# A minibinder against a TlpA family protein disulfide reductase

Target sequence: MVLNFWASWCKPCEQEAAELEEAWKFYEADDEVVFLGADYVDTEPEARAYLKKYGITFSNGPDMGTKISQMFRIRGVPETYFIDQNGVLYFVKIGPFVSVDEIKSIVAQKLP

Starting minibinder, 80 residues: MILLVIIFQNSKGEPRVKASKLREKYPPGDGAKLFREVREEAEEVIEEEAEEDEEEVSVQVFVFLPGGRWFVLQLFLRLR

Structure prediction before any mutation:
């Protein structure tokens, strides 16, 4: 699983949005891969406008009360957590991705 | 089909994330039945992933419905 923490007010998040969506489109037919965005300290209208503006199609939901951010001990946005098929965190990216291939290489480390 | 993303911490404080899918049996609008099915699935997933010495697990569940609707549940699950 790819878990991306983001916010509509986060300018570096905008820089990686296309890369995340392209990586999602590459994997979306693979039942073993799931992308999830966790919207950090944001409002639902602004979050939905962000998703529409950047054409994001993978699943997104709010981090209610920052519970998920606290579990992962995030320092800010964007941060992306990679979880293997056993539910175990194996890689953390702090800051925006610079390419789709960067995302794909990390996902591939734990594909069967 | 309904996608669940189940997020919890183990006894060592390490975050764990599991995805699960439910068959859609009831139309949206019967929240009590949907909530019960979500809780039952989360309990099943947590029982498989929890360590033996855990008595209670706090769980965040994203529920993604057909048509782009979603909601978030916070559950406290007691392990026996």
């Amino acid at each position: 699983m790819v878990l991306n923490f983001w916010a509509s007010w986060c300018k570096p998040c905008e820089q990686e949005a296309a890369e995340l969506e392209e990586a999602w489109k590459f994997y979306e037919a693979d039942d073993e891969v799931v992308f999830l965005g966790a919207d950090y300290v944001d409002t639902e209208p602004e979050a939905r406008a962000y998703l529409k503006k950047y054409g994001i199609t993978f699943s997104n939901g709010p981090d209610m009360g920052t519970k998920i951010s606290q579990m992962f001990r995030i320092r800010g946005v964007p941060e992306t957590y990679f979880i293997d098929q056993n539910g175990v965190l194996y890689f953390v990216k702090i800051g925006p991705f610079v390419s789709v291939d960067e995302i794909k290489s990390i996902v591939a480390q734990k594909l069967p | 089909m309904i996608l669940l993303v189940i997020i919890f911490q183990n006894s060592k404080g390490e975050p764990r994330v599991k995805a699960s899918k439910l068959r859609e049996k009831y139309p949206p609008g019967d929240g009590a039945k949907l909530f019960r099915e979500v809780r039952e699935e989360a309990e099943e997933v947590i029982e498989e992933e929890a360590e033996e010495d855990e008595e209670e697990v706090s769980v965040q569940v994203f529920v993604f419905l057909p048509g782009g609707r979603w909601f978030v549940l916070q559950l406290f699950l007691r392990l026996r």

The target was a TlpA family protein disulfide reductase from an Anaerolineales bacterium, possibly a single domain of it. Four binder strands lay across a largely hydrophobic surface formed by target M1, L36, P62, I68, M71, F72 and I83, with D31 and K67 offering charges. All structures and binding effects here were predicted, and none was measured.

Each round mutated the binder and compared the result with the parent sequence, the best design up to that point.

## Strands 2 and 3 and their neighbours

Round 1 combined V17W, E49Y and F64L, and was expected to hurt binding badly. Binder V17 had sat against target M1, F72 and I83, F64 against target L36, S59 and N60, and loop residue E49 only grazed the target. The variant could not be placed reliably. Tryptophan may have crowded position 17, though it was not tested alone.

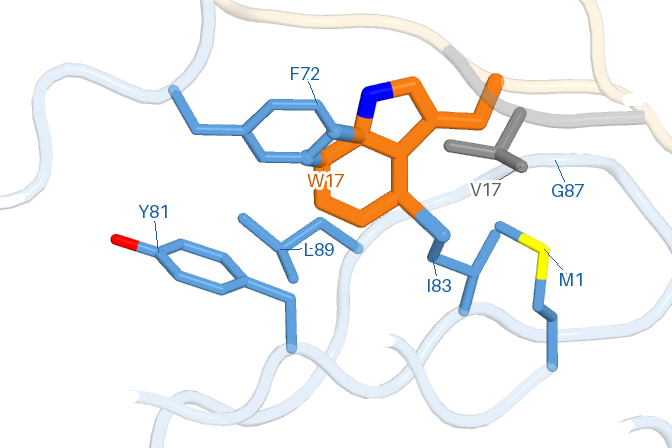
V17W near target M1, F72, I83 and G87, with the old side chain gray, the new one orange and target residues blue. Here and below, any dashes link polar atoms that lie close in one sampled model; some don't hold up in repeat predictions, and the text doesn't count them.

In round 2, R16S with Q60I was also expected to hurt greatly. Binder R16 had rested on target V88, and Q60 on target K67 and I68. Both mutations shortened long polar side chains, but no dependable complex emerged to show which mattered.

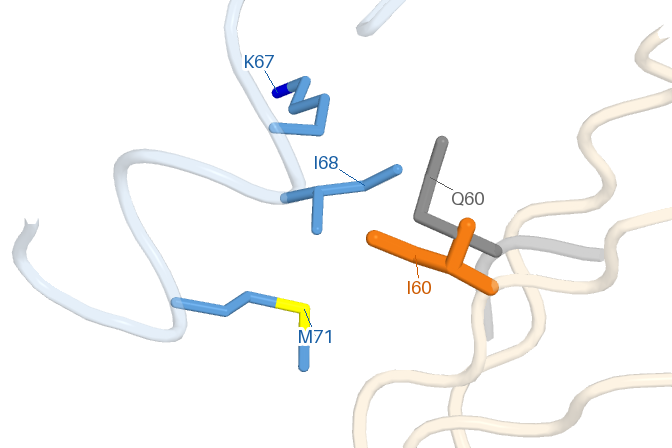
Q60I beside target K67, I68 and M71.

Round 3 tried F62Y, with essentially no expected effect. The ring kept its contacts with target L36, G61, P62 and I68, and the tyrosine added a hydrogen bond to the P62 backbone. That bond perhaps only repaid the cost of taking a hydroxyl out of water. The parent sequence stayed.

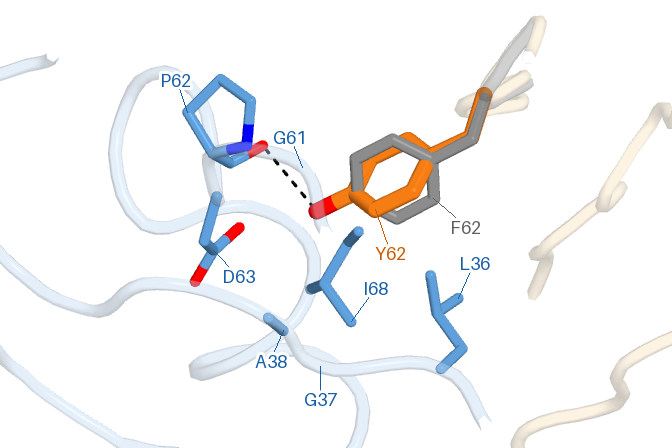
F62Y among target L36, G61, P62 and I68.

Q9R and Q74F, in round 4, were expected to hurt. Binder Q9, on strand 1, had lain against target M71, while Q74, on strand 4, brushed target K67. The binding mode became uncertain. Arginine may suit a methionine neighbour poorly, and phenylalanine offers a lysine no countercharge.

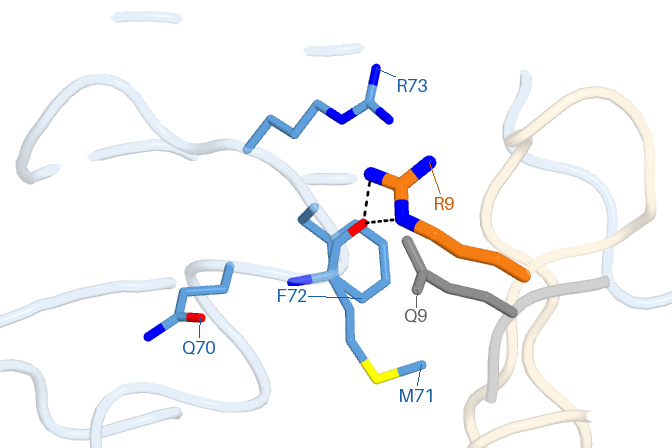
Q9R near target Q70, M71, F72 and R73.

Round 5 made V17A alone, which was expected to help and entered the parent sequence. Alanine gave up target F72 but retained M1, I83 and the backbone hydrogen bond to target G87. A smaller side chain probably let strand 2 settle more comfortably against the target.

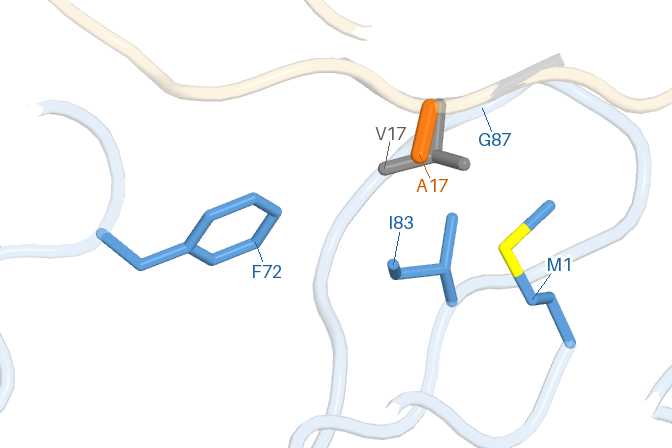
V17A with target M1, F72, I83 and G87.

## Strand 4 and the rest of the sheet

Round 6 paired W70Y with Q74E; the pair was expected to help and was carried forward. Binder W70 had touched target E44 and P62, whereas tyrosine lay over G61 and P62. Binder E74 turned a glancing contact with target K67 into a salt bridge, and the backbone of binder G13 gained a hydrogen bond to target R73. Charge pairing was a plausible contributor, although neither mutation was isolated.

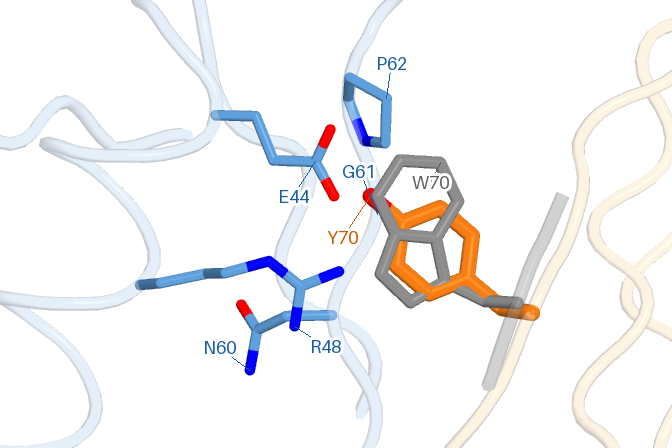
W70Y near target E44, R48, N60, G61 and P62.

For round 7's Q9M, A17L and F64H, the expected harm was large. Binder Q9 had touched target M71 and hydrogen-bonded to its backbone. Leucine put bulk back beside target M1 and I83, and histidine brought polarity toward target L36. Either could have cost the fit, but the placement was too uncertain to tell.

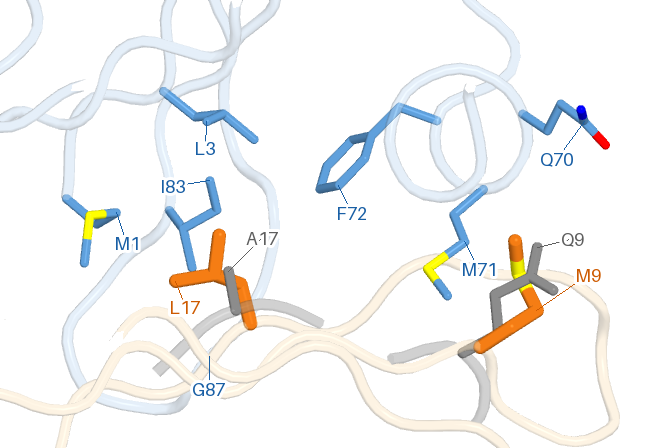
A17L and Q9M with target M1, L3, M71, F72 and I83.

Round 8 introduced V5E, R16Q and K21S, together expected to hurt severely. No convincing complex formed. Glutamate put a charge where binder V5 had met the nonpolar target M1 and L36, serine could not replace the salt bridge from binder K21 to target D31, and glutamine altered the side chain facing target V88.

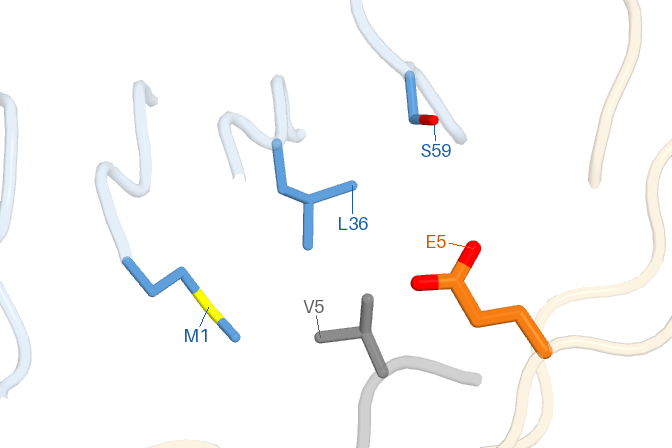
V5E, laid onto the earlier design's pose, near target M1, L36 and S59.

R16F and F62K followed in round 9 and were expected to hurt heavily. The variant had no well-defined position on the target. Lysine at 62 would have carried a charge into the patch around target L36 and I68, a likely penalty, though the ring replacing binder R16 beside target V88 may also have counted.

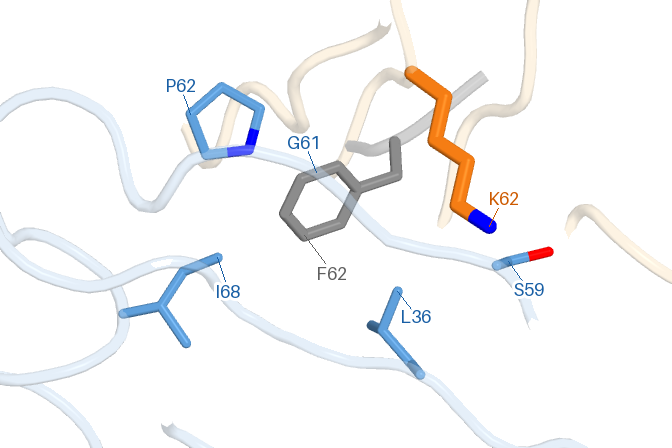
F62K, laid onto the earlier design's pose, among target L36, S59, G61, P62 and I68.

Round 10 brought E37R, S58P and F62L, a set that was expected to help and joined the parent sequence. Leucine kept only target G61 from the phenylalanine's partners, while binder Q60 picked up target M71 and binder K18 lost target N86. Position 37, in the binder's helix, had no lasting contact, and 58 skimmed target M71 before and after. The contacts did not explain the gain.

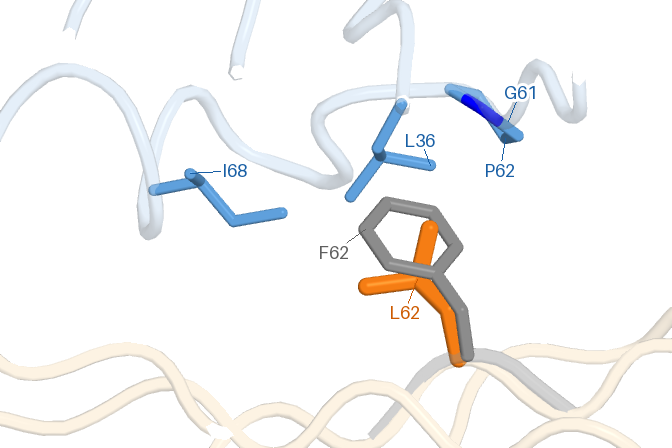
F62L with target L36, G61, P62 and I68.

## Strand 2 and the binder's loops

In round 11, A17G, A19K and E49M were expected to hurt substantially, and the variant found no clear seat. Glycine removed the methyl group touching target M1 and I83 and may have loosened the strand. Lysine put a long charged chain where binder A19 had met target V34. Position 49 had been only marginally in contact with target N86.

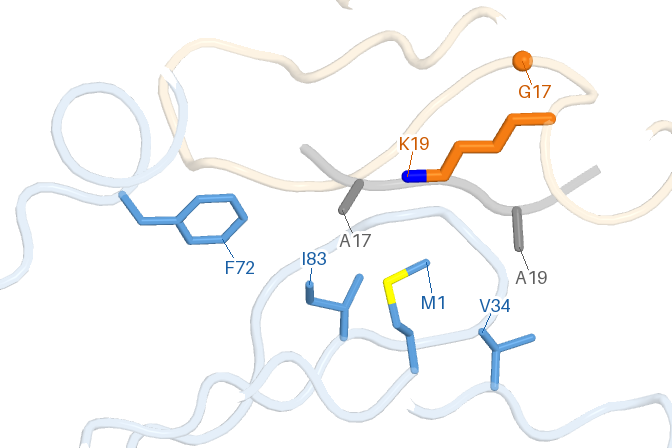
A17G and A19K, laid onto the earlier design's pose, near target M1, V34, F72 and I83.

M1R, at the binder's N-terminus in round 12, was expected to make little difference and was not kept. Neither side chain engaged the target consistently.

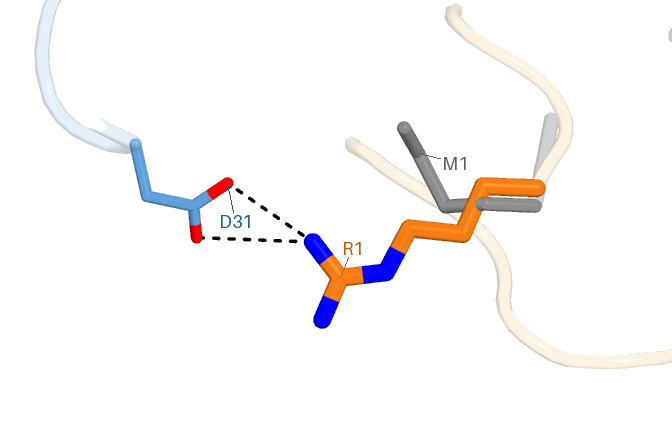
Binder mutation M1R with target D31.

Round 13 tested A19P with Q60S and was expected to hurt a great deal. The parent's A19 had touched target V34, and its Q60 had spanned target K67, I68 and M71; the variant's arrangement was unresolved. Proline lacks a backbone NH and tends to distort strands, while serine has little reach.

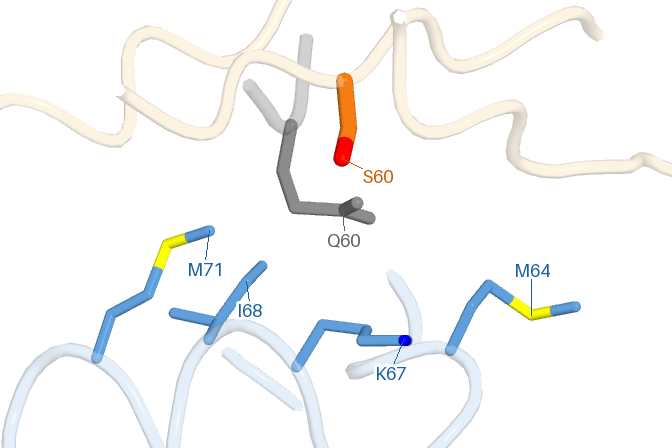
Q60S, laid onto the earlier design's pose, near target M64, K67, I68 and M71.

Round 14 paired A19P with A50Y, again expected to hurt sharply, and again without a trustworthy complex. Binder loop residue A50 had made no persistent contact, so suspicion fell on the proline opposite target V34.

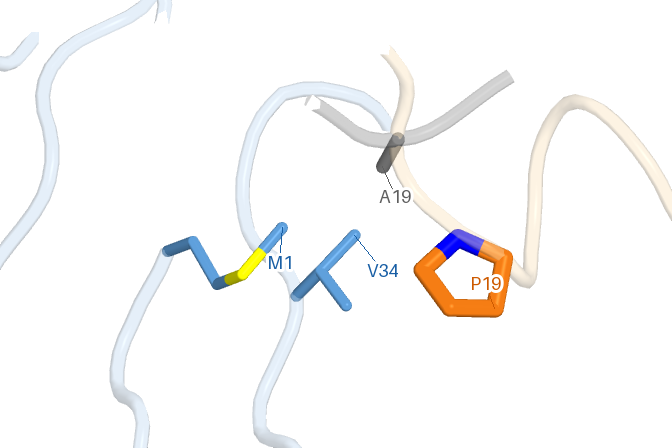
A19P, laid onto the earlier design's pose, beside target M1 and V34.

## Facing the target's K67–M71 helix and V34 strand

Q9M and G31E, in round 15, were expected to help, and both passed into the parent sequence. Methionine stayed against target M71 without glutamine's hydrogen bond, and binder Q60 lost its M71 contact. Position 31 remained off the interface. Nonpolar contact at 9 or a steadier binder helix without glycine could have been responsible. In hindsight, Q9M was an unlikely sole cause of round 7's loss.

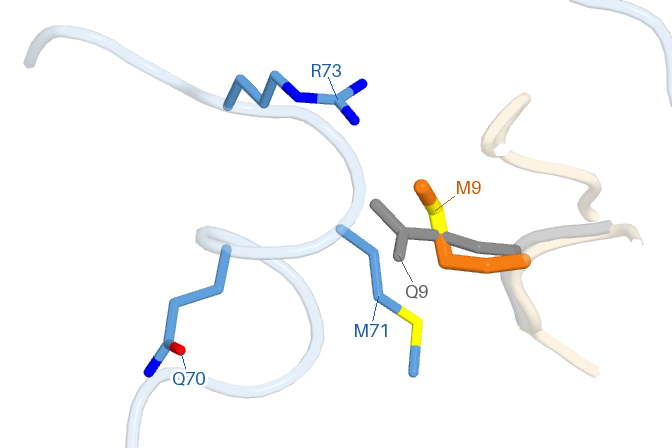
Q9M near target Q70, M71 and R73.

Round 16 combined Q60S and F76L, which were expected to hurt. Serine kept target I68 but no longer reached K67, and binder E74's salt bridge to K67 became a simple contact. Binder L62 gained target L36, evidently without compensating. Position 76 had no stable target partner either way.

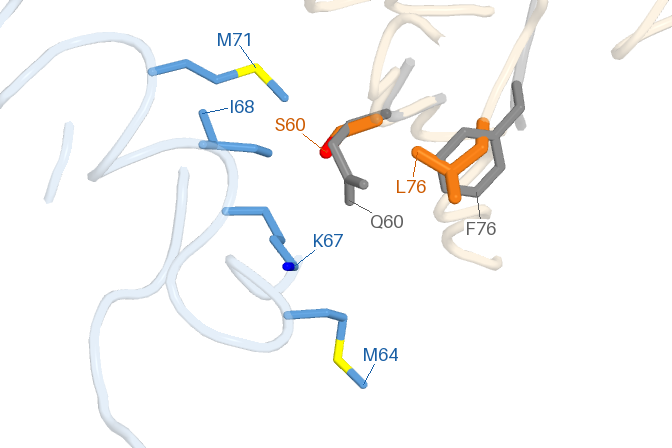
Q60S and F76L with target M64, K67, I68 and M71.

With A19P and E40R, round 17 was expected to hurt considerably. Proline still touched target V34, and position 40 stayed clear of the target. Elsewhere, binder Y70 lost a hydrogen bond it had acquired to target E44 and gained G61, L62 traded target G61 for I68, and Q60 regained target M71. Every A19P variant had fared badly, implicating the proline, perhaps through backbone strain.

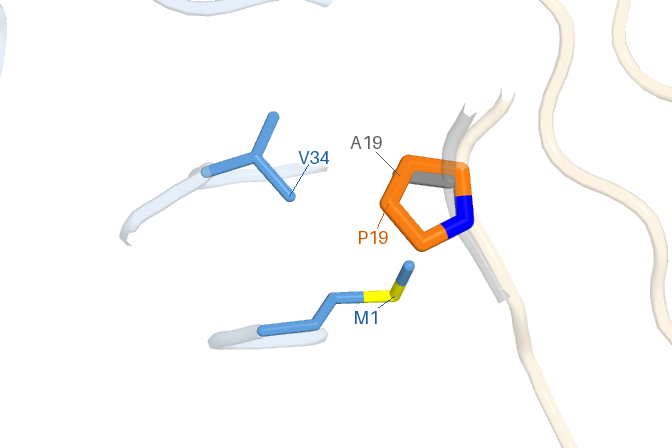
A19P beside target M1 and V34.

In round 18, P27D plus Q60S was expected to hurt. Loop position 27 did not engage the target. Serine again lost target K67, the salt bridge from binder E74 again disappeared, and binder F64 lost target G61. The repetition suggested that Q60 helped position K67 for that bridge.

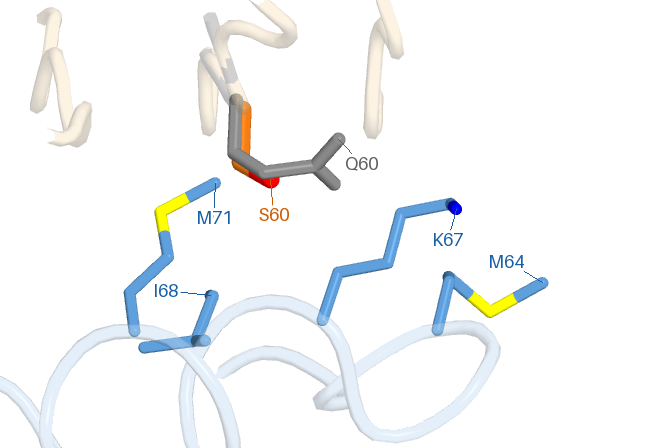
Q60S near target M64, K67, I68 and M71.

Round 19 made K18G and K21Y, expected to hurt markedly. Binder K18 had lain against target G87, whereas glycine only grazed target M1. Tyrosine at 21 skimmed target D31 and V34 and could not form lysine's salt bridge. Both changes plausibly weakened strand 2's hold.

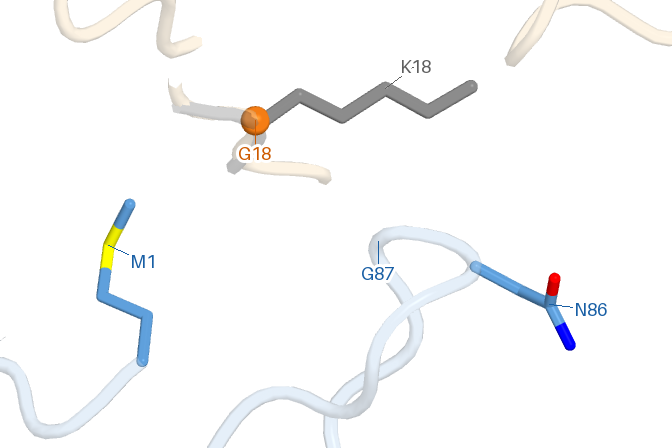
K18G with target M1, N86 and G87.

## What this target wants from a binder

The best design came from round 15 and carried Q9M, V17A, G31E, E37R, S58P, F62L, W70Y and Q74E. It was predicted to bind far better than the starting design, with a confidently modelled interface.

Final sequence: MILLVIIFMNSKGEPRAKASKLREKYPPGDEAKLFRRVREEAEEVIEEEAEEDEEEVPVQVLVFLPGGRYFVLELFLRLR

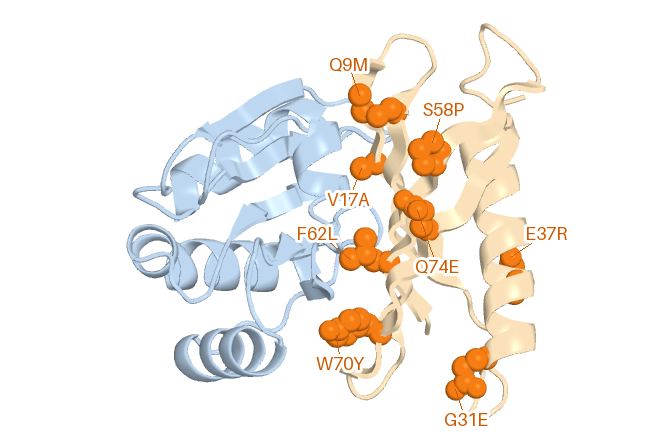
The final complex, with the target pale blue, the binder pale orange and side chains that differ from the start as orange spheres.

The predictions favored a sheet with a nonpolar centre: binder V5 and F64 against target L36, I7 against target I68, M9 against target M71, and Y70 and V72 over target P62. Position 62 accommodated leucine, phenylalanine or tyrosine. Along strand 2, they favored alanine at 17, backbone-bonded to target G87, and keeping A19 against target V34, with R16 and K18 on either side of 17. The polar anchors were binder K21 with target D31, Y70 with target E44, and E74 with target K67, apparently supported by Q60.

The predictions most consistently disfavored proline at 19 and serine at 60. Bulky residues at 17, glycine at 17 or 18, charges at 5, 19 or 62, and replacements of R16 or K21 also looked best avoided. All were tested alongside other mutations, so their individual costs remained inferences.